Researcher: How does an antibody grip a surface crowded with arginine and lysine, whose charged tips sit on long, greasy stems? The target is a YlxR domain-containing protein from Mogibacterium, possibly just one domain of it.

Target sequence: MALNENREPMRRCIGCRSSHPKGEMFRFTCQGMEIHEDITGNDEGRGVYLCKSKSCIEYARKNRAFNRAYKRAIDDKCLSELLGKMLEKTRR

Starting antibody Fv: VH: QVQLVQSGGEVKKPGASVKVSCKASGYTFDNPLISWVRQAPGQGLEWMGWINIVLGITNYEQKFQGRVTMTTDTSTGTAYMELRSLTSDDTAVYYCAREHEGDDLALGPSGLGVWGQGTTVTVSS VL: DIQLTQSPDSLAVSLGERATINCKSSQSLYDSEDKVNYLAWYQQKPGQPPKLLIYWASTRVSGVPDRFSGSGSGTDFTLTISSLQAEDVAVYYCQQLFTQPLTFGGGTKVDIK

Folding the sequences together gives this model.
């Protein structure tokens, strides 16, 4: 039985820019020039969110979505490795 | 500047379908989300759903699921909303609208900043 | 679904006086991570589409006159027109953008007294 009717808050996916419930998306946080996936949702700091979909991940890479969202330089190697991991998680 | 131009008004019989178009001019890929909102005569605004016009991803309000189909023609930047099995309760002005871009693109939605002129759909026997 | 209740349904205000419109949400619209209340305000004149005035509860859209301000947090929100002008006669709507479906309030009609 549902005892709490509060719905999960929405955030804009930095890839497709469509809004979705936060729990349906990957969450990331940034420290310095490095972006990390926040698997547990417990990282402090401002999160950015990305749909769990190959097309949204590819779109985010193509348009440098993380750089635009954090408005700063991001370590390219860190970002490339991160996006590779995210694509693997969305396989088929 | 982005403008949204909608197709002309239509008169339909109960049970028919209507397909409204919404063409973005001056549109950039940066904000591909188009929402659909309707307003019955003398009534308030009712959110129907949205489509990402580049990716074709949709989200429909539950009331309309099964009766609404939102599509896109990426070659023209045009969004479409088709509503099926019309009744007199579907008589309304149908708007397409684009989200306002707030100061922080990572935050949640900012509201609907650019609206089409509206398409009047009248359902009568 | 989040219900939005606007009050009053209509009001009449003398030119140059303050108009106050309330919007009450059935659930909090405050996101503690974002530190934002996801509520928008619209103005709609007859025969026209709505016009966005305020988003994130209190952020004015560029070009909207300073006499329009939004305030409130959580479940209780207010649109204030500090000095009503003739062109402000319209119906005003709130909308929550905290969660889907992105519901609207029922509207408040503002007239000149």
């Amino acid at each position: 039985m549902a005892l709490n009717e509060n719905r999960e808050p929405m955030r804009r996916c930095i890839g497709c820019r469509s809004s979705h419930p936060k729990g349906e998306m990957f969450r990331f946080t940034c420290q310095g020039m490095e972006i990390h996936e926040d698997i547990t949702g417990n990282d402090e700091g401002r999160g950015v969110y990305l749909c769990k979909s190959k097309s949204c991940i590819e779109y985010a890479r193509k348009n440098r979505a993380f750089n635009r969202a954090y408005k700063r330089a991001i370590d390219d190697k860190c970002l490339s490795e991160l996006l590779g991991k995210m694509l693997e998680k969305t396989r088929r | 500047q982005v403008q949204l131009v909608q197709s002309g008004g239509e008169v339909k019989k109960p049970g028919a379908s209507v397909k409204v178009s919404c063409k973005a001019s001056g549109y950039t890929f940066d904000n591909p989300l188009i929402s659909w909102v309707r307003q019955a005569p003398g009534q308030g605004l009712e959110w129907m759903g949205w489509i990402n016009i580049v990716l074709g991803i949709t989200n429909y309000e539950q009331k309309f699921q099964g009766r609404v189909t939102m599509t896109t023609d990426t070659s023209t930047g045009t969004a479409y909303m088709e509503l099926r099995s019309l009744t007199s309760d579907d008589t309304a002005v149908y708007y397409c609208a684009r989200e306002h871009e707030g100061d922080d693109l990572a935050l949640g939605p900012s509201g609907l900043g650019v609206w089409g002129q509206g398409t009047t759909v009248t359902v009568s026997s | 679904d989040i219900q939005l209740t606007q009050s009053p349904d209509s009001l009449a205000v003398s030119l140059g006086e303050r108009a106050t419109i309330n919007c009450k949400s059935s659930q909090s619209l405050y996101d503690s991570e974002d530190k934002v209340n996801y509520l928008a305000w619209y103005q709609q004149k007859p025969g026209q589409p709505p016009k966005l005035l305020i988003y994130w509860a209190s952020t004015r859209v560029s070009g909207v006159p300073d006499r329009f301000s939004g305030s409130g947090s959580g479940t209780d929100f207010t649109l204030t027109i500090s000095s009503l002008q003739a062109e402000d006669v319209a119906v005003y709507y709130c909308q929550q953008l905290f969660t889907q479906p992105l519901t609207f309030g029922g509207g408040t009609k503002v007239d000149i007294k």

Modeller: Structures and binding changes here all come from prediction, with nothing measured. Numbering runs sequentially along each chain, and residues without a heavy-chain or light-chain label are the target's.

Researcher: The first design combines light-chain Glu33→Tyr and Leu102→Gln. The glutamate in CDR-L1 forms salt bridges with target Arg11, Lys22 and Arg27, while the leucine grazes Met10. Is this a poorer binder?

Modeller: Yes, far poorer in prediction, with no reliable pose. Removing an acid from that positive cluster is the likelier cause, though the changes aren't separated.

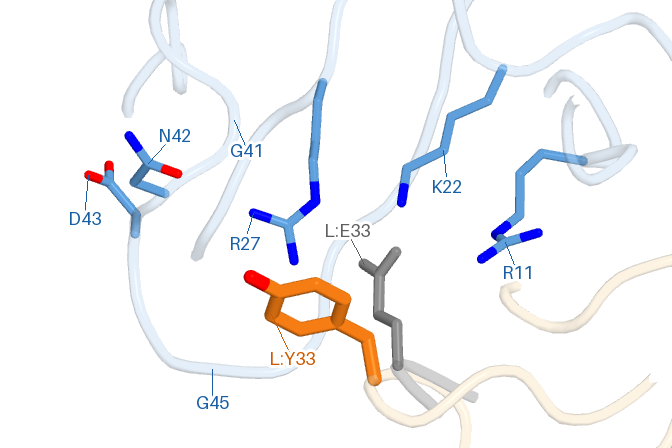
Light-chain Glu33→Tyr near target Arg11, Lys22 and Arg27, with the old side chain gray, the new one orange and target residues blue. These views use one predicted model apiece and draw its polar contacts as dashes; some don't hold up in repeat predictions, and the text doesn't count them.

Researcher: Say whether heavy-chain Asp104→Ser hurts or helps. This CDR-H3 aspartate pairs with Arg46.

Modeller: It hurts predicted binding, and the pose becomes uncertain. The charge may help steady the loop in this design.

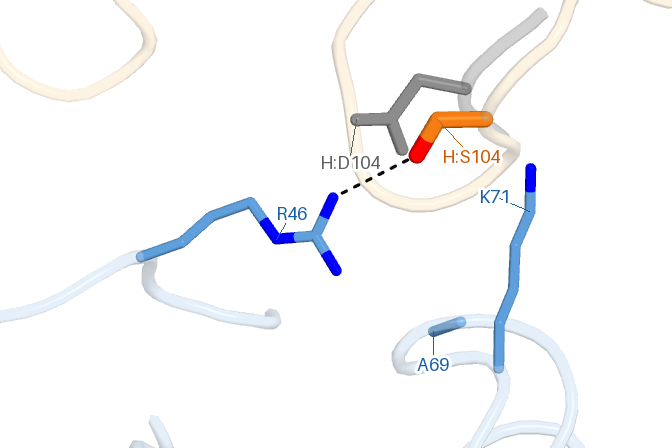
Heavy-chain Asp104→Ser near target Arg46 and Lys71.

Researcher: Heavy-chain Trp50, in CDR-H2, rests against His20. Does Trp50→His help or hurt?

Modeller: Neither, as modelled. Histidine makes no lasting contact, and contacts elsewhere shift. A smaller ring may be adequate here.

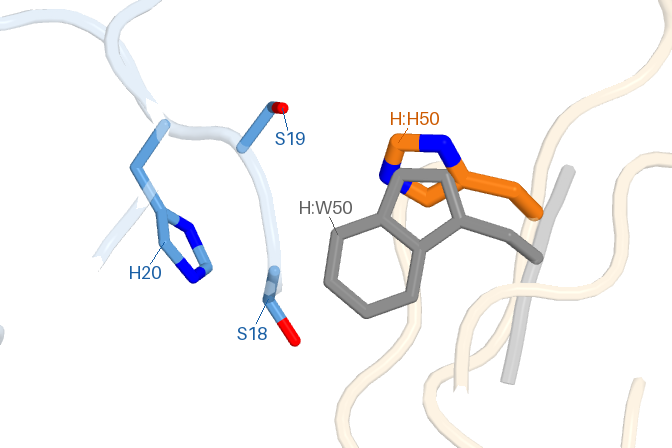
Heavy-chain Trp50→His near target Ser18, Ser19 and His20.

Researcher: Heavy-chain Leu107, in CDR-H3, only brushes Arg11 and Arg12. Is Leu107→Tyr an improvement or a regression?

Modeller: A predicted regression, without a dependable pose. The loop, as it currently sits, may not accommodate the ring.

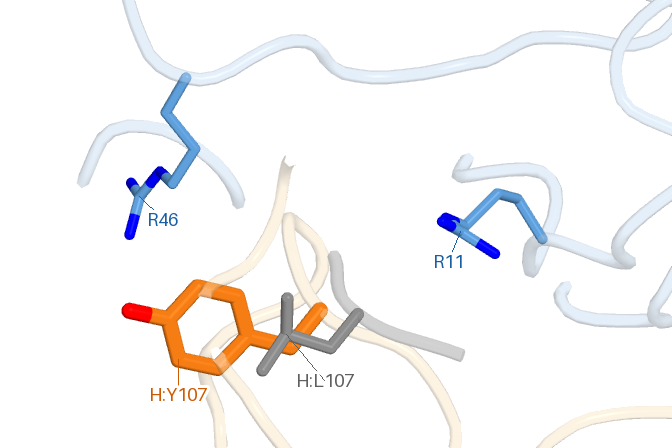
Heavy-chain Leu107→Tyr near target Arg11 and Arg46.

Researcher: In CDR-L3, light-chain Thr99 touches Arg7 and hydrogen-bonds to Glu8's backbone, and light-chain Gln100 lies against Met10. Sort Thr99→Asp with Gln100→Asp: stronger, weaker or unchanged?

Modeller: Much weaker, by prediction, and no convincing pose emerges. Even on a positive target, acids beside Glu8 and the nonpolar Met10 are probably unwelcome.

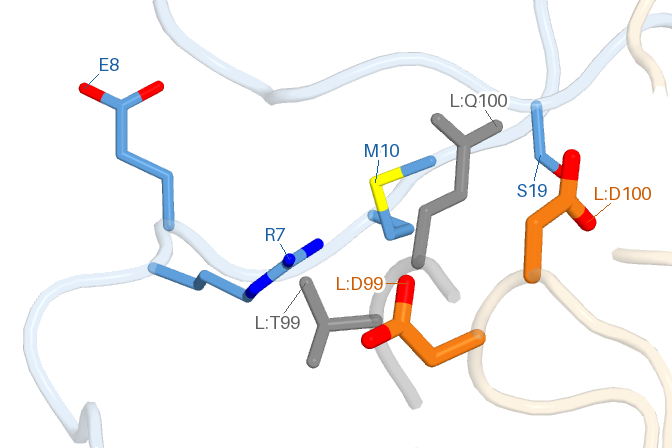
Light-chain Thr99→Asp and Gln100→Asp near target Arg7, Glu8 and Met10.

Researcher: What do heavy-chain Asp104→Glu and light-chain Gln27→Leu do to affinity? The aspartate has its Arg46 bridge, and the glutamine skims Arg7.

Modeller: They reduce predicted affinity. Glutamate bridges both Arg46 and Lys71, but leucine finds no partner, and heavy-chain contacts with Arg17, Ser19 and His20 go. The longer acid may displace the loop, though either change could be responsible.

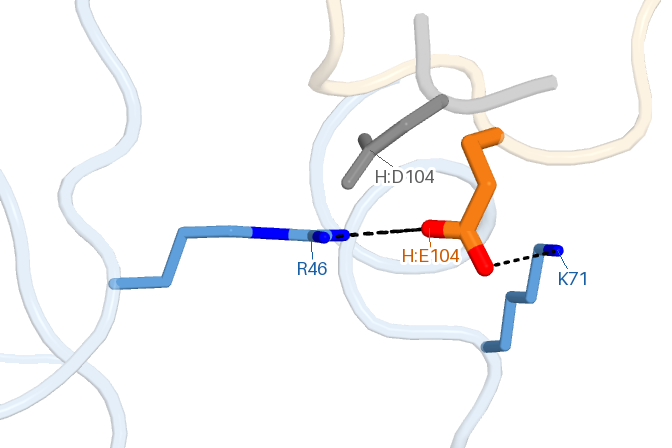
Heavy-chain Asp104→Glu near target Arg46 and Lys71.

Researcher: Light-chain Leu102, in CDR-L3, hardly reaches Met10. Does Leu102→Val make a poorer binder than the running best?

Modeller: No, an equivalent one in prediction. Valine is just as marginal to Met10, so this position probably contributes little directly.

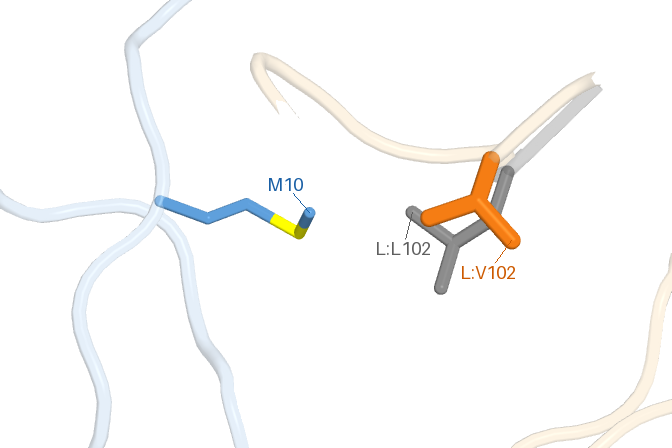
Light-chain Leu102→Val near target Met10.

Researcher: Say whether heavy-chain Leu33→Phe hurts or helps. This CDR-H1 leucine just grazes Ser18.

Modeller: It hurts modelled binding. The ring presses against Ser18, while a heavy-chain backbone bond to Arg11 and a light-chain bridge to Lys22 disappear. Bulk beside this small polar residue may nudge the antibody out of position.

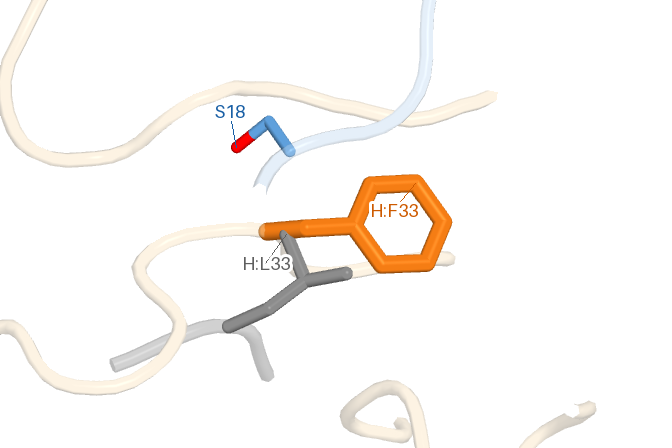
Heavy-chain Leu33→Phe near target Ser18.

Researcher: Heavy-chain Asp30, also in CDR-H1, makes a backbone hydrogen bond to Arg17. Does Asp30→Trp help or hurt?

Modeller: It is predicted to hurt badly, leaving no trustworthy pose. A backbone bond needs no particular side chain, so the large indole may simply fit poorly.

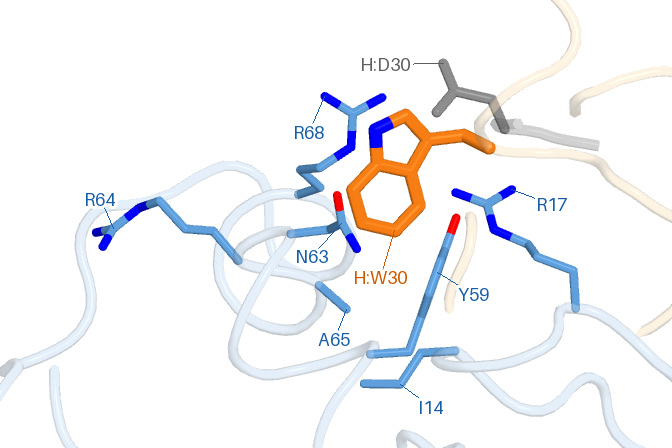
Heavy-chain Asp30→Trp near target Arg17, Tyr59 and Arg68.

Researcher: Is light-chain Gln100→Tyr, replacing the glutamine against Met10, an improvement or a regression?

Modeller: A predicted improvement, and it becomes the running best. Tyrosine lies against Met10 and Ser19, hydrogen-bonds to Ser19's backbone and makes a backbone bond to Arg7. Its ring probably suits the methionine while its hydroxyl reaches a polar partner.

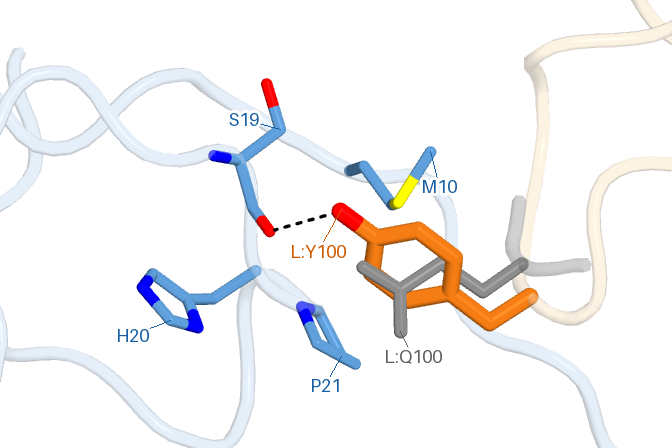
Light-chain Gln100→Tyr near target Met10, Ser19 and Pro21.

Researcher: Sort heavy-chain Leu105→Phe and Leu107→Trp plus light-chain Thr99→Asp: stronger, weaker or unchanged? The first leucine touches Arg17 and Arg68, the second now backbone-bonds to Arg12, and the threonine holds Arg7 and Glu8.

Modeller: Weaker in prediction. Phenylalanine spreads onto Ile14, Ala65 and Ala69, tryptophan meets Arg46, and aspartate bridges Arg7. However, CDR-H3 backbone bonds to Arg12 and the bond to Glu8 vanish, which may outweigh those gains.

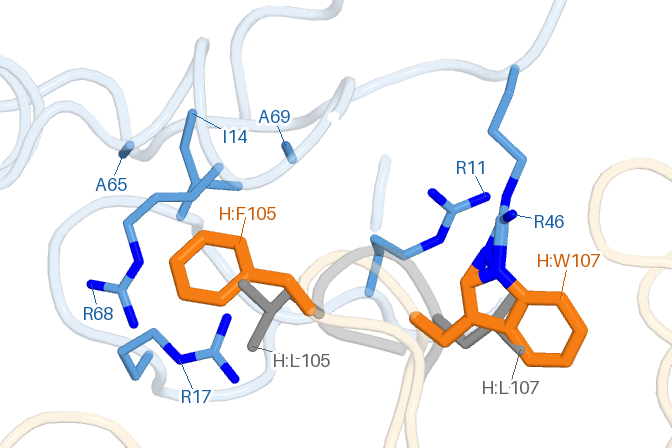
Heavy-chain Leu105→Phe and Leu107→Trp near target Ile14, Arg17, Arg46 and Arg68.

Researcher: What do heavy-chain Leu55→Phe and light-chain Thr99→Ser do to affinity? The leucine, in CDR-H2, rests on Cys16, and the threonine still contacts Arg7 and Glu8.

Modeller: They raise predicted affinity, and both join the running best. Phenylalanine covers Cys16, Ser55 and Tyr59, while serine keeps Arg7 but drops the Glu8 bond. Broader packing on this uncharged patch is a plausible reason, though neither change is tested alone.

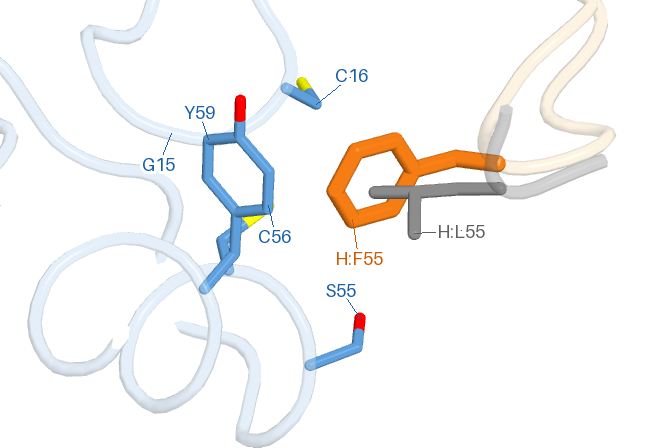
Heavy-chain Leu55→Phe near target Cys16, Ser55 and Tyr59.

Researcher: Consider heavy-chain Leu33→Thr, Ala106→Ile and Gly108→Leu. The leucine now sits against Ser18, the alanine backbone-bonds to Arg11 and touches Arg46, and the glycine skims Met10, Arg11 and Arg12. Is this poorer than the running best?

Modeller: No, it is a better predicted binder, and all three carry forward. Threonine hydrogen-bonds to Ser18, isoleucine backbone-bonds to Arg12, and leucine lies along Arg11, although the Arg46 bridge is lost. A polar partner for Ser18 and a resettled CDR-H3 may both contribute.

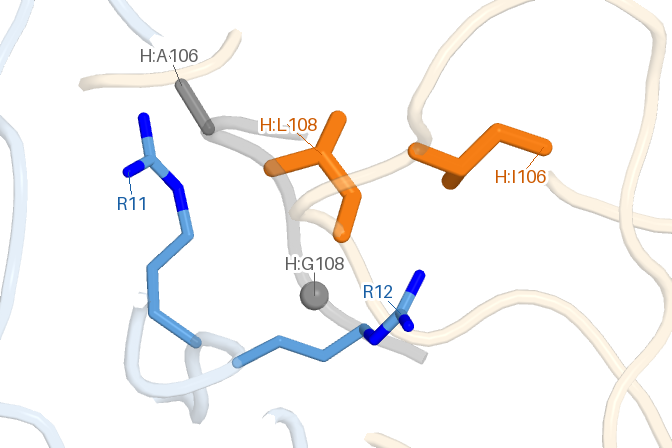
Heavy-chain Ala106→Ile and Gly108→Leu near target Arg11 and Arg12, with the old binder laid onto the new pose.

Researcher: Say whether heavy-chain Ile34→Leu with Leu108→Gly hurts or helps. The isoleucine has no regular target contact, and the leucine touches Arg11.

Modeller: Neither, in prediction. The new leucine stays off the target and glycine scarcely reaches it. Backbone bonds to Arg12 go while the Arg46 bridge returns, suggesting that the loop has two comparable arrangements.

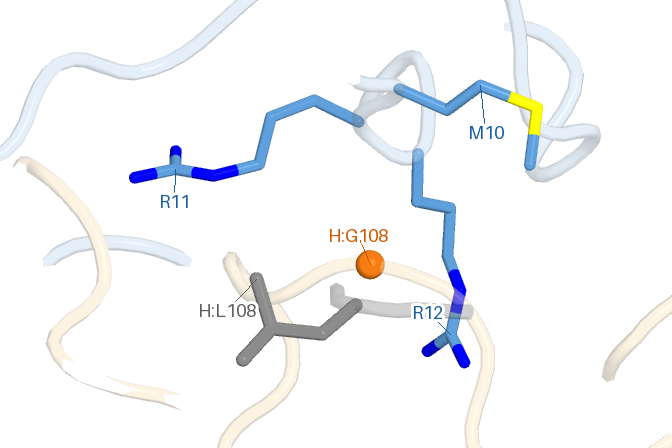
Heavy-chain Leu108→Gly near target Met10, Arg11 and Arg12.

Researcher: Do heavy-chain Leu107→Tyr and light-chain Leu97→Val and Phe98→Leu help or hurt? The heavy-chain leucine contacts Arg12 and Ile14, the light-chain leucine brushes Met10, and the phenylalanine covers Arg7, Glu8 and Pro9.

Modeller: Neither, as computed. Tyrosine keeps the Arg12 backbone bond and packs against Arg12, Ile14 and Ala69. Valine remains marginal, and the new leucine holds Pro9 and bonds to Met10's backbone. Since this tyrosine hurt the starting design, its effect probably depends on its neighbours.

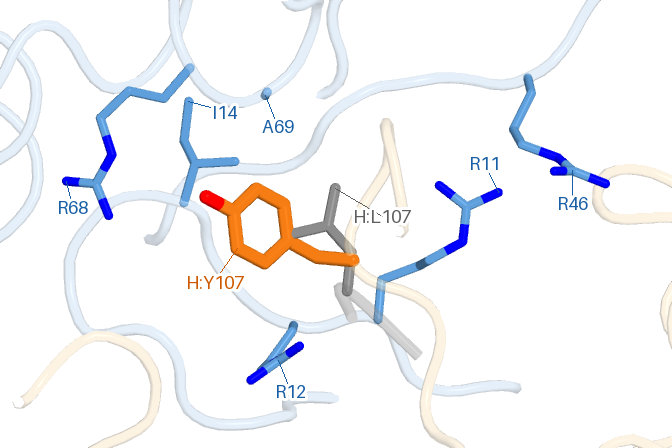
Heavy-chain Leu107→Tyr near target Arg12, Ile14 and Ala69.

Researcher: Is heavy-chain Leu108→Gly with light-chain Phe98→Tyr an improvement or a regression? The old residues touch Arg11 and the Arg7 to Pro9 stretch, respectively.

Modeller: Neither; it is predicted to perform on par. Tyrosine contacts Pro9 and Met10's backbone, and CDR-H3 again trades Arg12 bonds for Arg46. Heavy-chain Leu108 therefore seems dispensable.

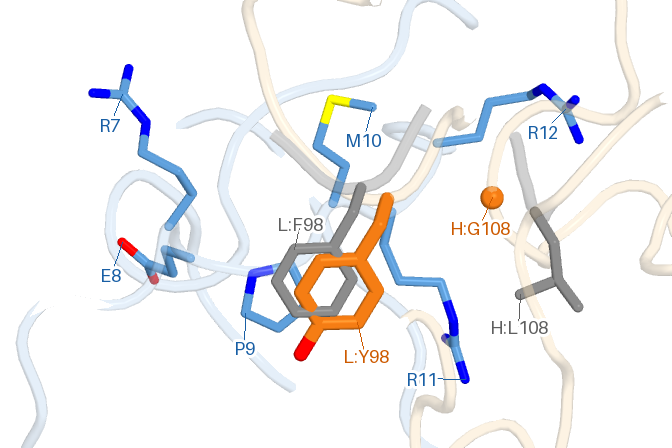
Light-chain Phe98→Tyr and heavy-chain Leu108→Gly near target Pro9, Met10 and Arg11.

Researcher: Sort heavy-chain Asp30→Gln, Glu99→Ser and Leu108→Tyr: stronger, weaker or unchanged? The aspartate now backbone-bonds to Arg12, the glutamate grazes Arg12 and Ser19, and the leucine meets Arg11.

Modeller: No predicted change, so the running best stands. Glutamine backbone-bonds to Arg12 and Arg17, serine makes no stable contact, and tyrosine takes over at Arg11. Apparently neither acid's charge is essential in this design.

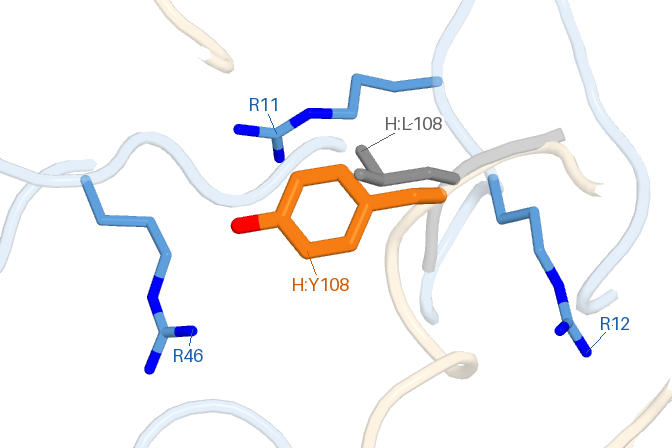
Heavy-chain Leu108→Tyr near target Arg11, Arg12 and Arg46.

Researcher: Heavy-chain Trp50 now lies against Ser18 and His20. What does Trp50→Thr do to affinity?

Modeller: It reduces predicted affinity, and threonine makes no persistent contact. Histidine also lacked contact yet was tolerated earlier, so contacts alone don't explain this. A ring may support the surrounding loops.

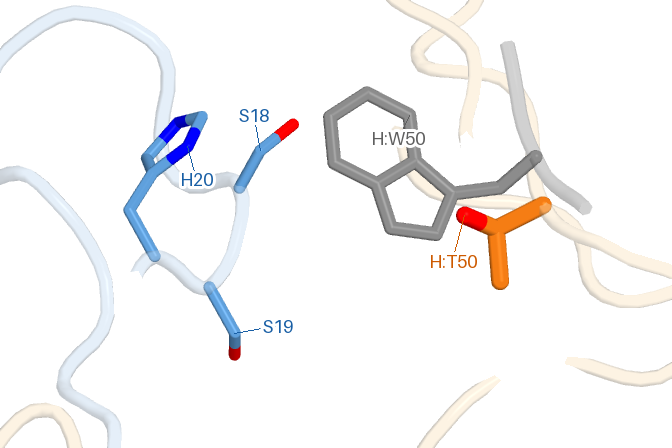
Heavy-chain Trp50→Thr near target Ser18, Ser19 and His20.

Researcher: Which design is best overall?

Modeller: The one carrying heavy-chain Leu33→Thr, Leu55→Phe, Ala106→Ile and Gly108→Leu with light-chain Thr99→Ser and Gln100→Tyr. It is predicted to bind far better than the start, with a confidently modelled interface.

Its sequence: VH: QVQLVQSGGEVKKPGASVKVSCKASGYTFDNPTISWVRQAPGQGLEWMGWINIVFGITNYEQKFQGRVTMTTDTSTGTAYMELRSLTSDDTAVYYCAREHEGDDLILLPSGLGVWGQGTTVTVSS VL: DIQLTQSPDSLAVSLGERATINCKSSQSLYDSEDKVNYLAWYQQKPGQPPKLLIYWASTRVSGVPDRFSGSGSGTDFTLTISSLQAEDVAVYYCQQLFSYPLTFGGGTKVDIK

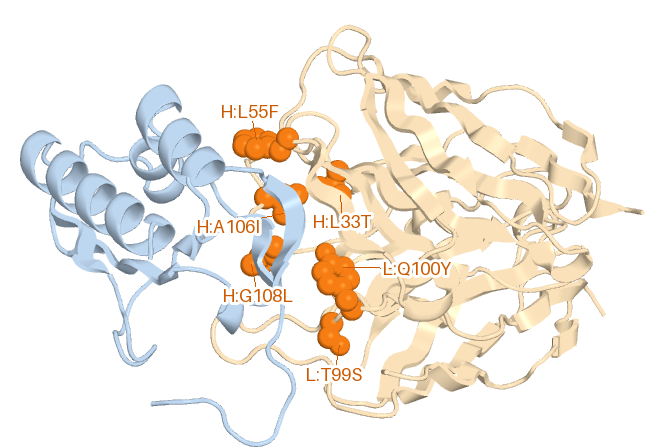
The whole final complex, with the target pale blue, the binder pale orange and side chains that differ from the start as orange spheres.

Researcher: What does this target want from a binder?

Modeller: The predictions favor acids at light-chain 31, 33 and 34, facing target Arg11, Lys22 and Arg27. On uncharged patches they favor rings: light-chain Tyr100 against Met10 and Ser19, the only gain traced to a single change, heavy-chain Phe55 over Cys16 and Tyr59, and an aromatic at heavy-chain 50 near His20. Ser18 appears to suit a small polar partner such as heavy-chain Thr33. CDR-H3 holds Arg12 through backbone bonds and heavy-chain Glu101, while heavy-chain 108 and light-chain 98 tolerate variety.

The predictions argue against bulky rings at heavy-chain 30 and 33, paired acids at light-chain 99 and 100, and probably removing light-chain Glu33. Extra salt bridges or packing are not expected to help if they unseat contacts elsewhere.